Mutational analysis of a minibinder against a bacterial putative GNAT-family acetyltransferase

The starting design was a 75-residue minibinder that laid one strand and one helix against a putative GNAT-family acetyltransferase from bacteria. Nothing was measured in the laboratory: all structures and outcomes were computed predictions.

Target sequence: MSYCIKCNVLDEKIYLNLHGKCQFAIYPEDDVKIGIESHLFDVVLYHDDLAIGMARIVGDNRLVFFIKDFMILPEYRGQKLSYLIMASLLKYIRQNGCEQAYIGLMATKGYERFYEKFGFIRRPNKDLGSGMVMFNEK

Starting design: GKKDNILVLKVDIGDDGSKKVALVSFDPNEKDSTKEAKQEIEEELNKKKKLSIAEIFEIIYKILKKYDEKARKKQ

The binder's first strand, from Ile6 to Ile13, paired through backbone hydrogen bonds with target Met1, Tyr3, Ile5 and Cys7. On its second helix, Phe57 rested against target Tyr3, Lys80, Leu81 and Leu84, and Tyr61 against target Tyr83, Ala87 and Phe118. Binder Glu30 formed salt bridges with target Lys91 and Arg94, and binder Asp68 with target Arg94. Each mutant was built on and compared with the best design so far, called the parent. Residues below are the binder's unless assigned to the target.

The binder carrying p.Ile53Lys + p.Glu58Tyr showed a gain in predicted affinity over the starting design. On the second helix, Ile53 had leaned on target Tyr3 and Gln79, whereas Lys53 lay against target Met1 and Tyr3 and hydrogen-bonded to the latter. Glu58 had only grazed target Lys80, while Tyr58 packed against target Lys80 and Tyr83. The new hydrogen bond or the broader aromatic surface could have been responsible. Both mutations were carried forward.

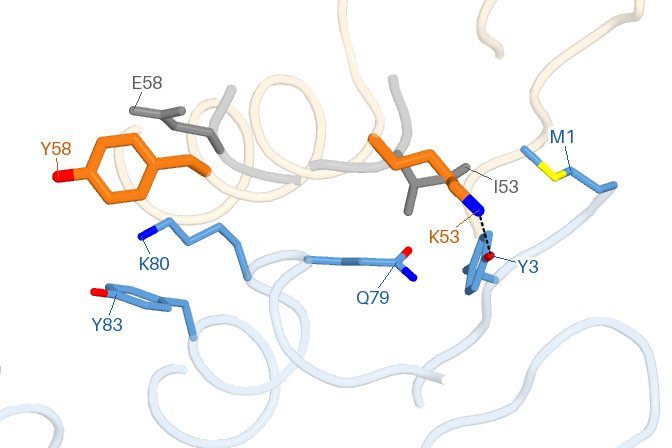
p.Ile53Lys + p.Glu58Tyr near target Met1, Tyr3, Lys80 and Tyr83, with old side chains gray, new ones orange and target residues blue. These views use one predicted model apiece and draw its polar contacts as dashes; some don't hold up in repeat predictions, and the text doesn't count them.

In the computational screen, p.Leu7Phe + p.Leu9Ser was predicted to weaken binding sharply. In the parent's strand, Leu7 had touched the target only lightly, while Leu9 had paired with the backbone of target Ile5 and contacted target Leu84. The mutant could not be placed reliably, so the loss of a hydrophobic contact to the small, polar serine remained only a possible cause.

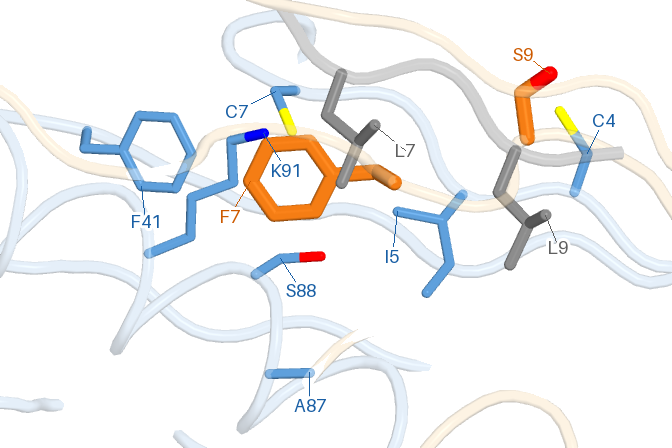
p.Leu7Phe + p.Leu9Ser laid onto the parent's pose, near target Ile5, Cys7 and Ser88.

With p.Lys10Trp + p.Ala54Phe, modelled binding came out far weaker than for the parent. Strand residue Lys10 had lain against target Cys4, and helix residue Ala54 against target Gln79. No dependable complex emerged. Either site may have lacked room for a large ring.

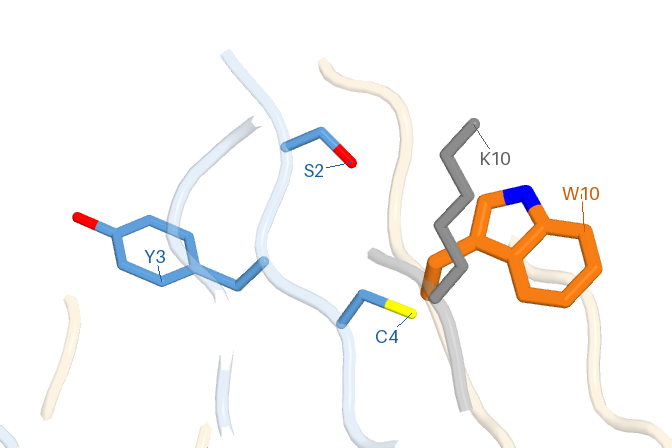
p.Lys10Trp laid onto the parent's pose, near target Ser2, Tyr3 and Cys4.

With p.Asp4Lys + p.Ala54Ser introduced, the predicted affinity rose. Asp4, in the N-terminal loop, had made no lasting contact, and Lys4 merely brushed target Asn8. Ser54 sat against target Gln79 as alanine had, and Lys3 gained a contact with target His39. A small hydroxyl side chain plausibly suited the polar glutamine, but these modest changes did not identify the cause. Both mutations were retained.

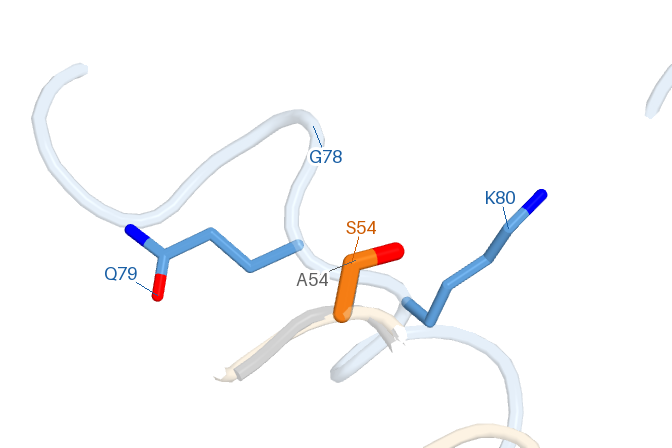
p.Ala54Ser beside target Gly78, Gln79 and Lys80.

The p.Leu7Phe + p.Gln75Val mutant was expected to bind about as tightly as the parent. Phe7 turned faint strand contacts into packing against target Ile5, Cys7, Ser88 and Lys91, while the C-terminal Val75 lost a marginal contact with target Arg94. The salt bridge from Glu30 to target Arg94 also disappeared, perhaps offsetting the added packing. The parent was kept.

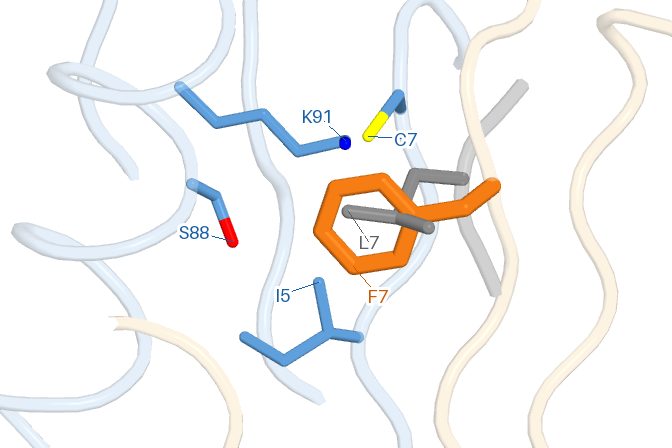
p.Leu7Phe among target Ile5, Cys7, Ser88 and Lys91.

The p.Ile13Tyr + p.Tyr61Phe pair was judged a major setback for predicted binding. Ile13 had tied the strand's end to the backbone of target Met1, and Tyr61 had met target Tyr83, Ala87 and Phe118. Without a trustworthy pose, extra bulk at position 13 and the missing hydroxyl at 61 both remained candidate causes.

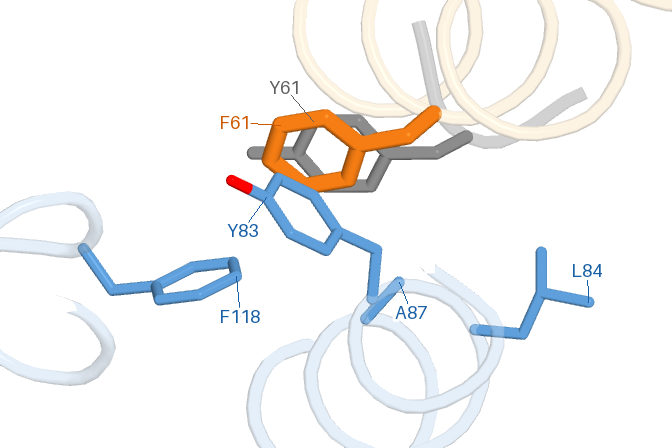
p.Tyr61Phe near target Tyr83, Leu84, Ala87 and Phe118.

Compared with the parent, the binder carrying p.Ile6Val + p.Arg72Asp showed essentially no change in predicted affinity. In this parent, strand residue Ile6 only skimmed target Cys7 and Val9, and valine kept just the first contact. On the helix, Arg72 had lain alongside target Arg94, which Asp72 scarcely reached. The charge reversal produced no new salt bridge, and Glu30 lost its own to that arginine. Neither mutation was adopted.

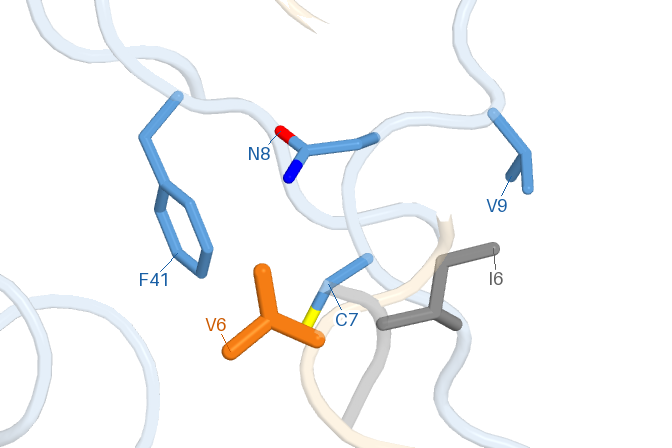
p.Ile6Val near target Cys7, Asn8, Val9 and Phe41.

The combination p.Lys3Asn + p.Phe57His was predicted to weaken binding greatly. Loop residue Lys3 had contacted target Asn8, His39 and Leu40 and hydrogen-bonded to the backbone of target His39. Phe57 had occupied the largely hydrophobic patch around target Tyr3, Leu81 and Leu84. The mutant's placement was uncertain, but asparagine may have been too short, or histidine too polar, to substitute.

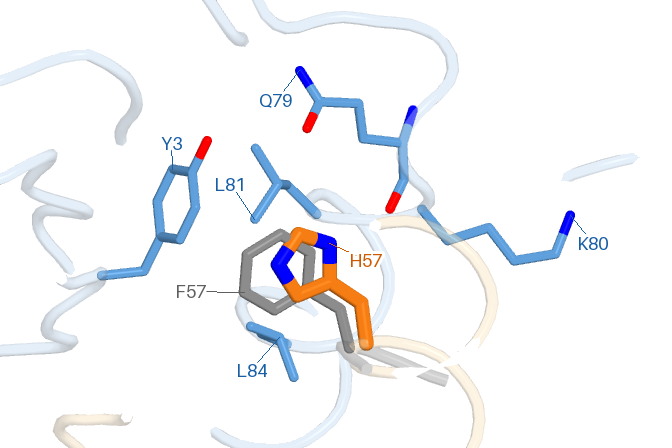
p.Phe57His among target Tyr3, Lys80, Leu81 and Leu84.

With p.Leu7Phe + p.Val11Ile, computed binding came out about equal to the parent's. In place of leucine's glancing contacts, Phe7 packed against target Cys7 and bonded to its backbone. Ile11 preserved valine's backbone pairing with target Tyr3, as suits another β-branched residue. Neither was kept, but this second neutral result with Phe7 pointed to p.Leu9Ser as the likelier cause of the earlier loss.

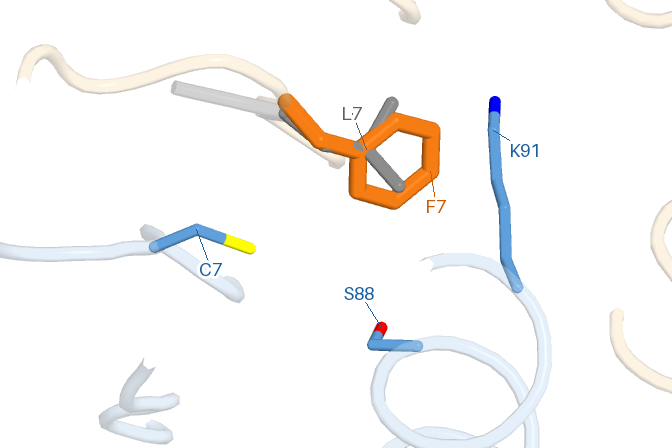
p.Leu7Phe beside target Cys7, Ser88 and Lys91.

With p.Leu9Pro + p.Phe57Tyr introduced, the predicted affinity fell steeply, and no reliable binding mode was found. Leu9 had hydrogen-bonded to the backbone of target Ile5, and proline, which lacks an amide hydrogen, would be expected to disrupt such pairing. Tyr57 may also have pushed a hydroxyl toward target Leu81 and Leu84, where phenylalanine had fitted.

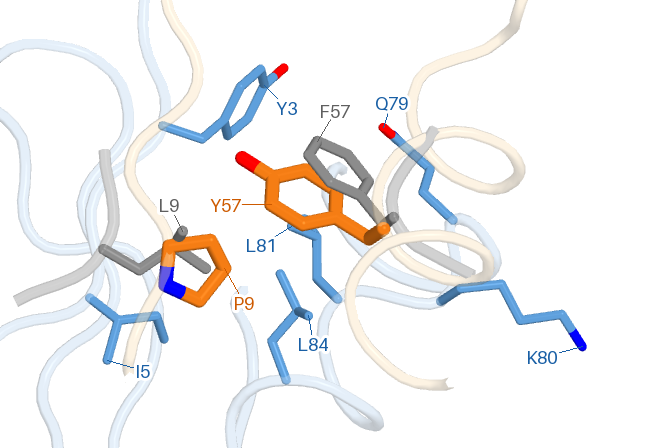
p.Leu9Pro + p.Phe57Tyr laid onto the parent's pose, near target Tyr3, Ile5, Leu81 and Leu84.

The p.Lys53Ile + p.Ser54Ala mutant, which restored two starting helix residues, was expected to bind less tightly than the parent. Ile53 lay against target Tyr3 and Gln79 but could not supply lysine's hydrogen bond to the tyrosine. Ala54 still met target Gln79, while the distant Lys3 lost its contacts with target Asn8 and His39. At least one of the two polar helix residues therefore appeared useful.

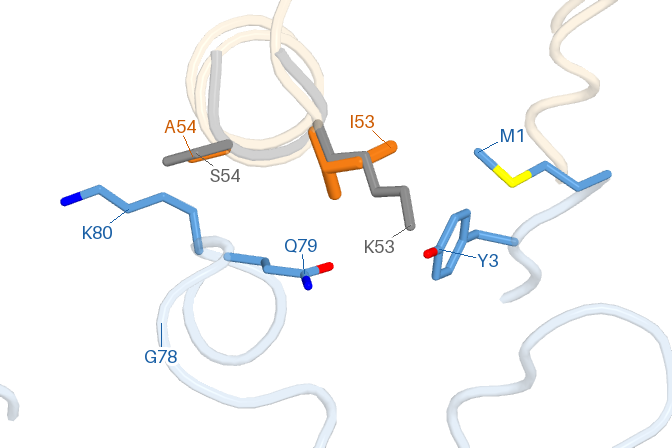
p.Lys53Ile + p.Ser54Ala near target Met1, Tyr3 and Gln79.

The p.Lys2Met + p.Tyr61Val pair counted as a heavy loss for predicted binding, and its complex could not be modelled with confidence. Lys2, in the loop, had held no consistent contact, whereas Tyr61 had spanned target Tyr83, Ala87 and Phe118. Exchanging that ring for a short side chain poorly suited to helices was the more plausible cause.

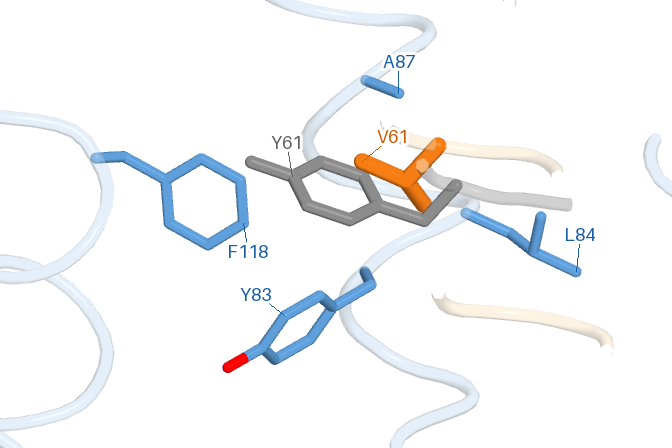
p.Tyr61Val near target Tyr83, Leu84, Ala87 and Phe118.

Relative to the parent, the binder carrying p.Ile6Arg + p.Leu7Val showed no appreciable change in computed affinity. Both strand positions had been only loosely engaged. Arg6 now paired with the backbone of target Cys7, and Val7 rested on target Cys4 and Lys6. The added contacts brought no evident benefit, and the parent was retained.

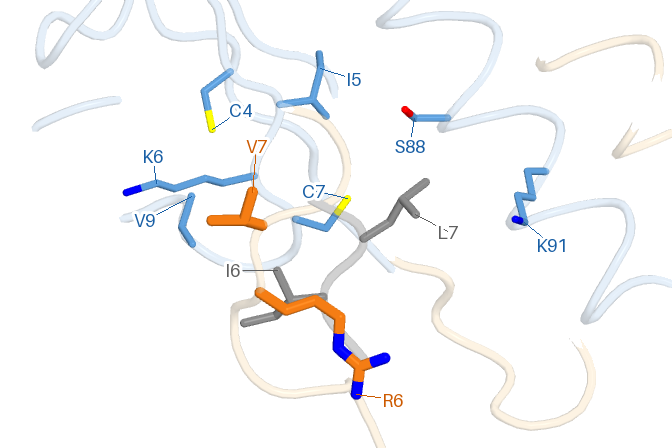
p.Ile6Arg + p.Leu7Val along target Cys4, Lys6, Cys7 and Val9.

In the screen, p.Glu30Trp + p.Gln75Asn was predicted to weaken binding. Loop residue Glu30 had formed salt bridges with target Lys91 and Arg94 and a hydrogen bond with target Gln95, whereas Trp30 simply leaned on target Lys91. Asn75 gave up only a faint contact with target Arg94, and Leu9 and Asp68 also lost packing. This basic patch probably suited a carboxylate better than an uncharged ring.

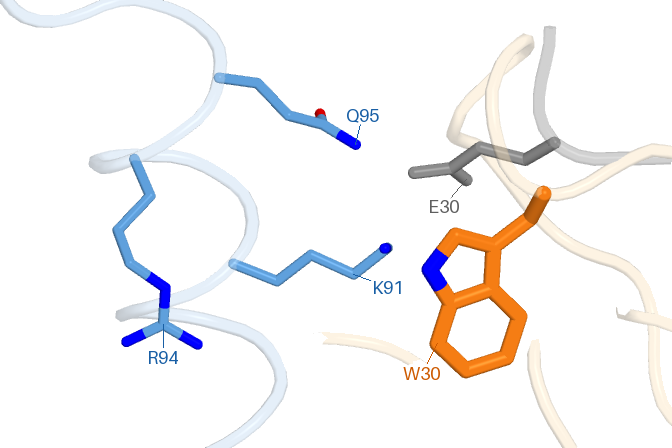
p.Glu30Trp beside target Lys91, Arg94 and Gln95.

With p.Leu9Pro + p.Asp12Arg, modelled binding came out much weaker than for the parent. Asp12 had only skirted target Met1 and Ser2, while Leu9 had engaged both target Ile5 and Leu84. As with the previous Pro9 mutant, no credible pose was obtained, consistent with proline breaking the strand pairing.

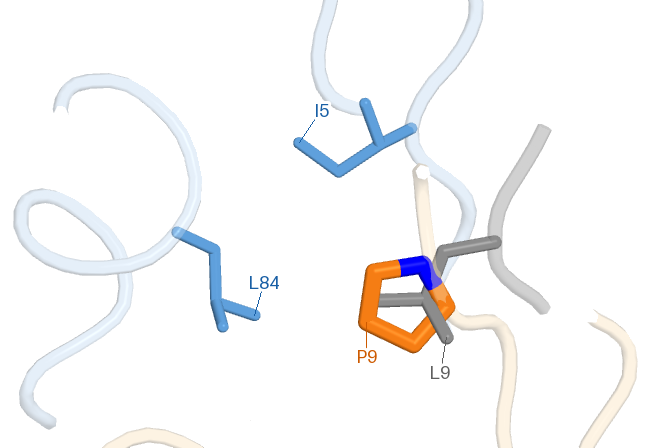
p.Leu9Pro laid onto the parent's pose, near target Ile5 and Leu84.

With p.Asn5Gly + p.Ile6Ala introduced where the loop entered the strand, the predicted affinity rose. Gly5, like asparagine, stayed at the fringe of target Cys7 and Asn8, but Ala6 made a backbone hydrogen bond with target Cys7 that the parent's Ile6 lacked. Val8, Phe26 and Lys53 gained contacts with target Lys6, Phe41 and Met1, respectively, although Glu30 lost its salt bridge to target Lys91. Arg6 had made the same backbone bond in a neutral mutant, so the gain may instead have come from smaller residues letting the binder settle. Both mutations were carried forward.

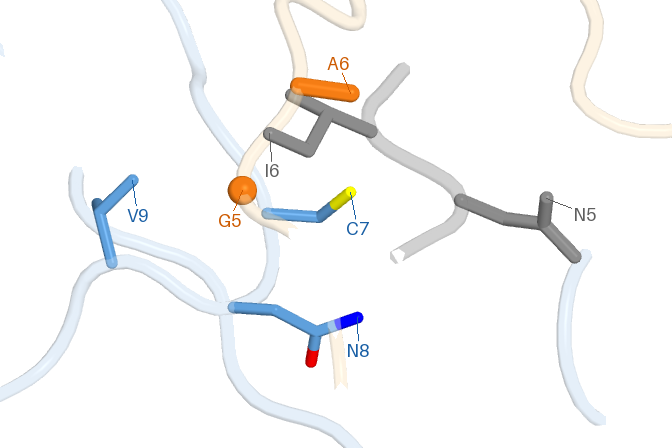
p.Asn5Gly + p.Ile6Ala beside target Cys7, Asn8 and Val9.

The p.Lys10Ile + p.Asp27Ile mutant was expected to bind far less tightly than this new parent. Ile10 lost lysine's packing against target Cys4 and only grazed target Ser2 and Tyr3, while loop residue Ile27 pressed more closely on target Gln95 than aspartate had. The N-terminal loop also shifted, with Lys2 replacing Lys3 at target Asn8 and His39. The lost strand contact or this rearrangement may have contributed.

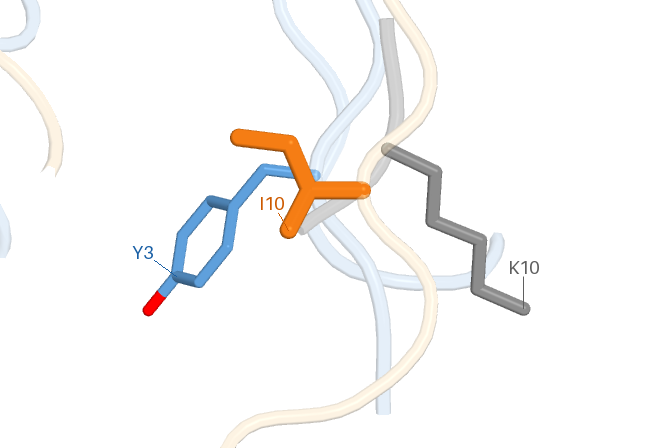
p.Lys10Ile near target Tyr3, with the parent laid onto the mutant's pose.

The p.Lys3His + p.Ile13Val pair was judged unfavorable for predicted binding. His3 hardly reached target Cys7 and Asn8, forfeiting lysine's packing and its hydrogen bond to the backbone of target His39. Val13 kept the backbone bond to target Met1 but no longer packed against it. Both replacements had less reach, and either could have accounted for the loss.

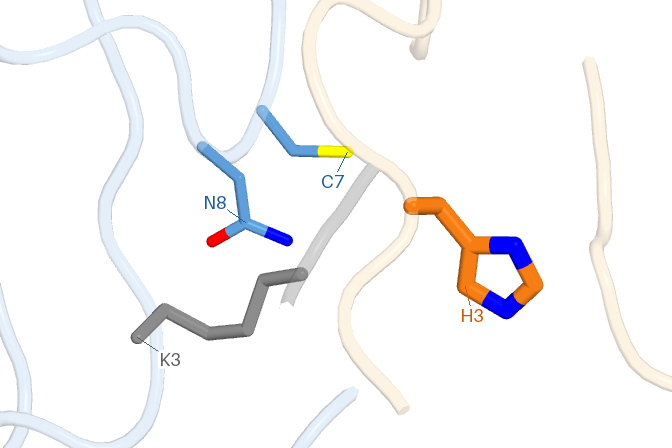
p.Lys3His near target Cys7 and Asn8, with the parent laid onto the mutant's pose.

Against the parent, the binder carrying p.Ile13Tyr + p.Arg72His showed a large loss of predicted affinity. Tyr13 still touched target Met1 but lost the backbone hydrogen bond, and Lys2 again displaced Lys3. His72 remained against target Arg94 without arginine's close positive charge. Because both Tyr13 mutants fared badly and an Asp72 mutant had been tolerated, disturbance of the strand's end was the likelier explanation.

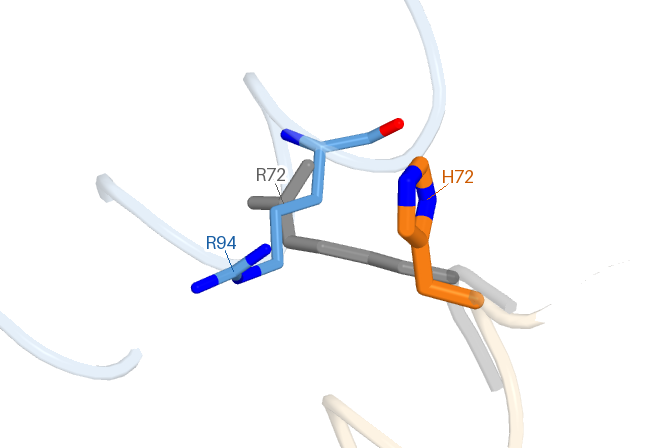
p.Arg72His beside target Arg94, with the parent laid onto the mutant's pose.

The best design overall carried p.Asp4Lys + p.Asn5Gly + p.Ile6Ala + p.Ile53Lys + p.Ala54Ser + p.Glu58Tyr. It was predicted to bind far better than the starting design, and its interface was modelled with confidence.

Final design: GKKKGALVLKVDIGDDGSKKVALVSFDPNEKDSTKEAKQEIEEELNKKKKLSKSEIFYIIYKILKKYDEKARKKQ

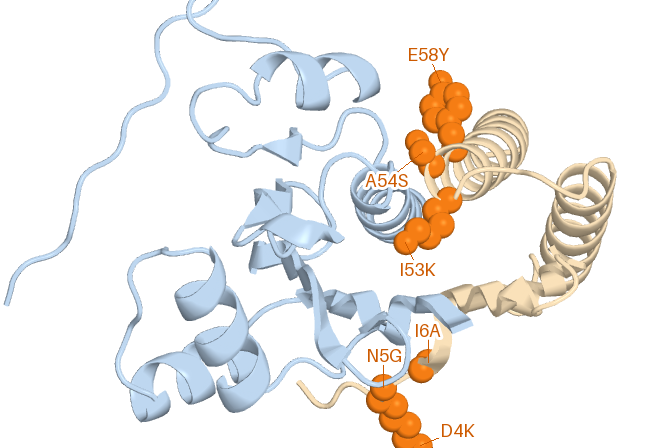
The final complex, with the target pale blue, the binder pale orange and side chains that differ from the start as orange spheres.

The predictions favored a binder with an unbroken strand paired along target Met1 to Cys7, keeping hydrophobic Val8 and Leu9, a β-branched residue at 11, Lys10 against target Cys4 and Ile13 against target Met1. On the helix, they favored aromatic Phe57 and Tyr61 over the surface around target Leu81, Tyr83, Leu84 and Phe118, together with Tyr58, a hydrogen-bonding Lys53 and a small, polar Ser54. At the edges, they favored acidic Glu30 and Asp68 facing target Arg94, a long Lys3 reaching the backbone of target His39, and small residues at 5 and 6. Positions 6, 7, 72 and 75 tolerated some variation. Because mutations came in pairs, single-residue preferences remained inferences. With that reservation, the predictions argued against proline or serine at 9, large rings at 10, 13, 30 or 54, isoleucine at 10, shorter side chains at 3, and the tested replacements of Phe57 and Tyr61.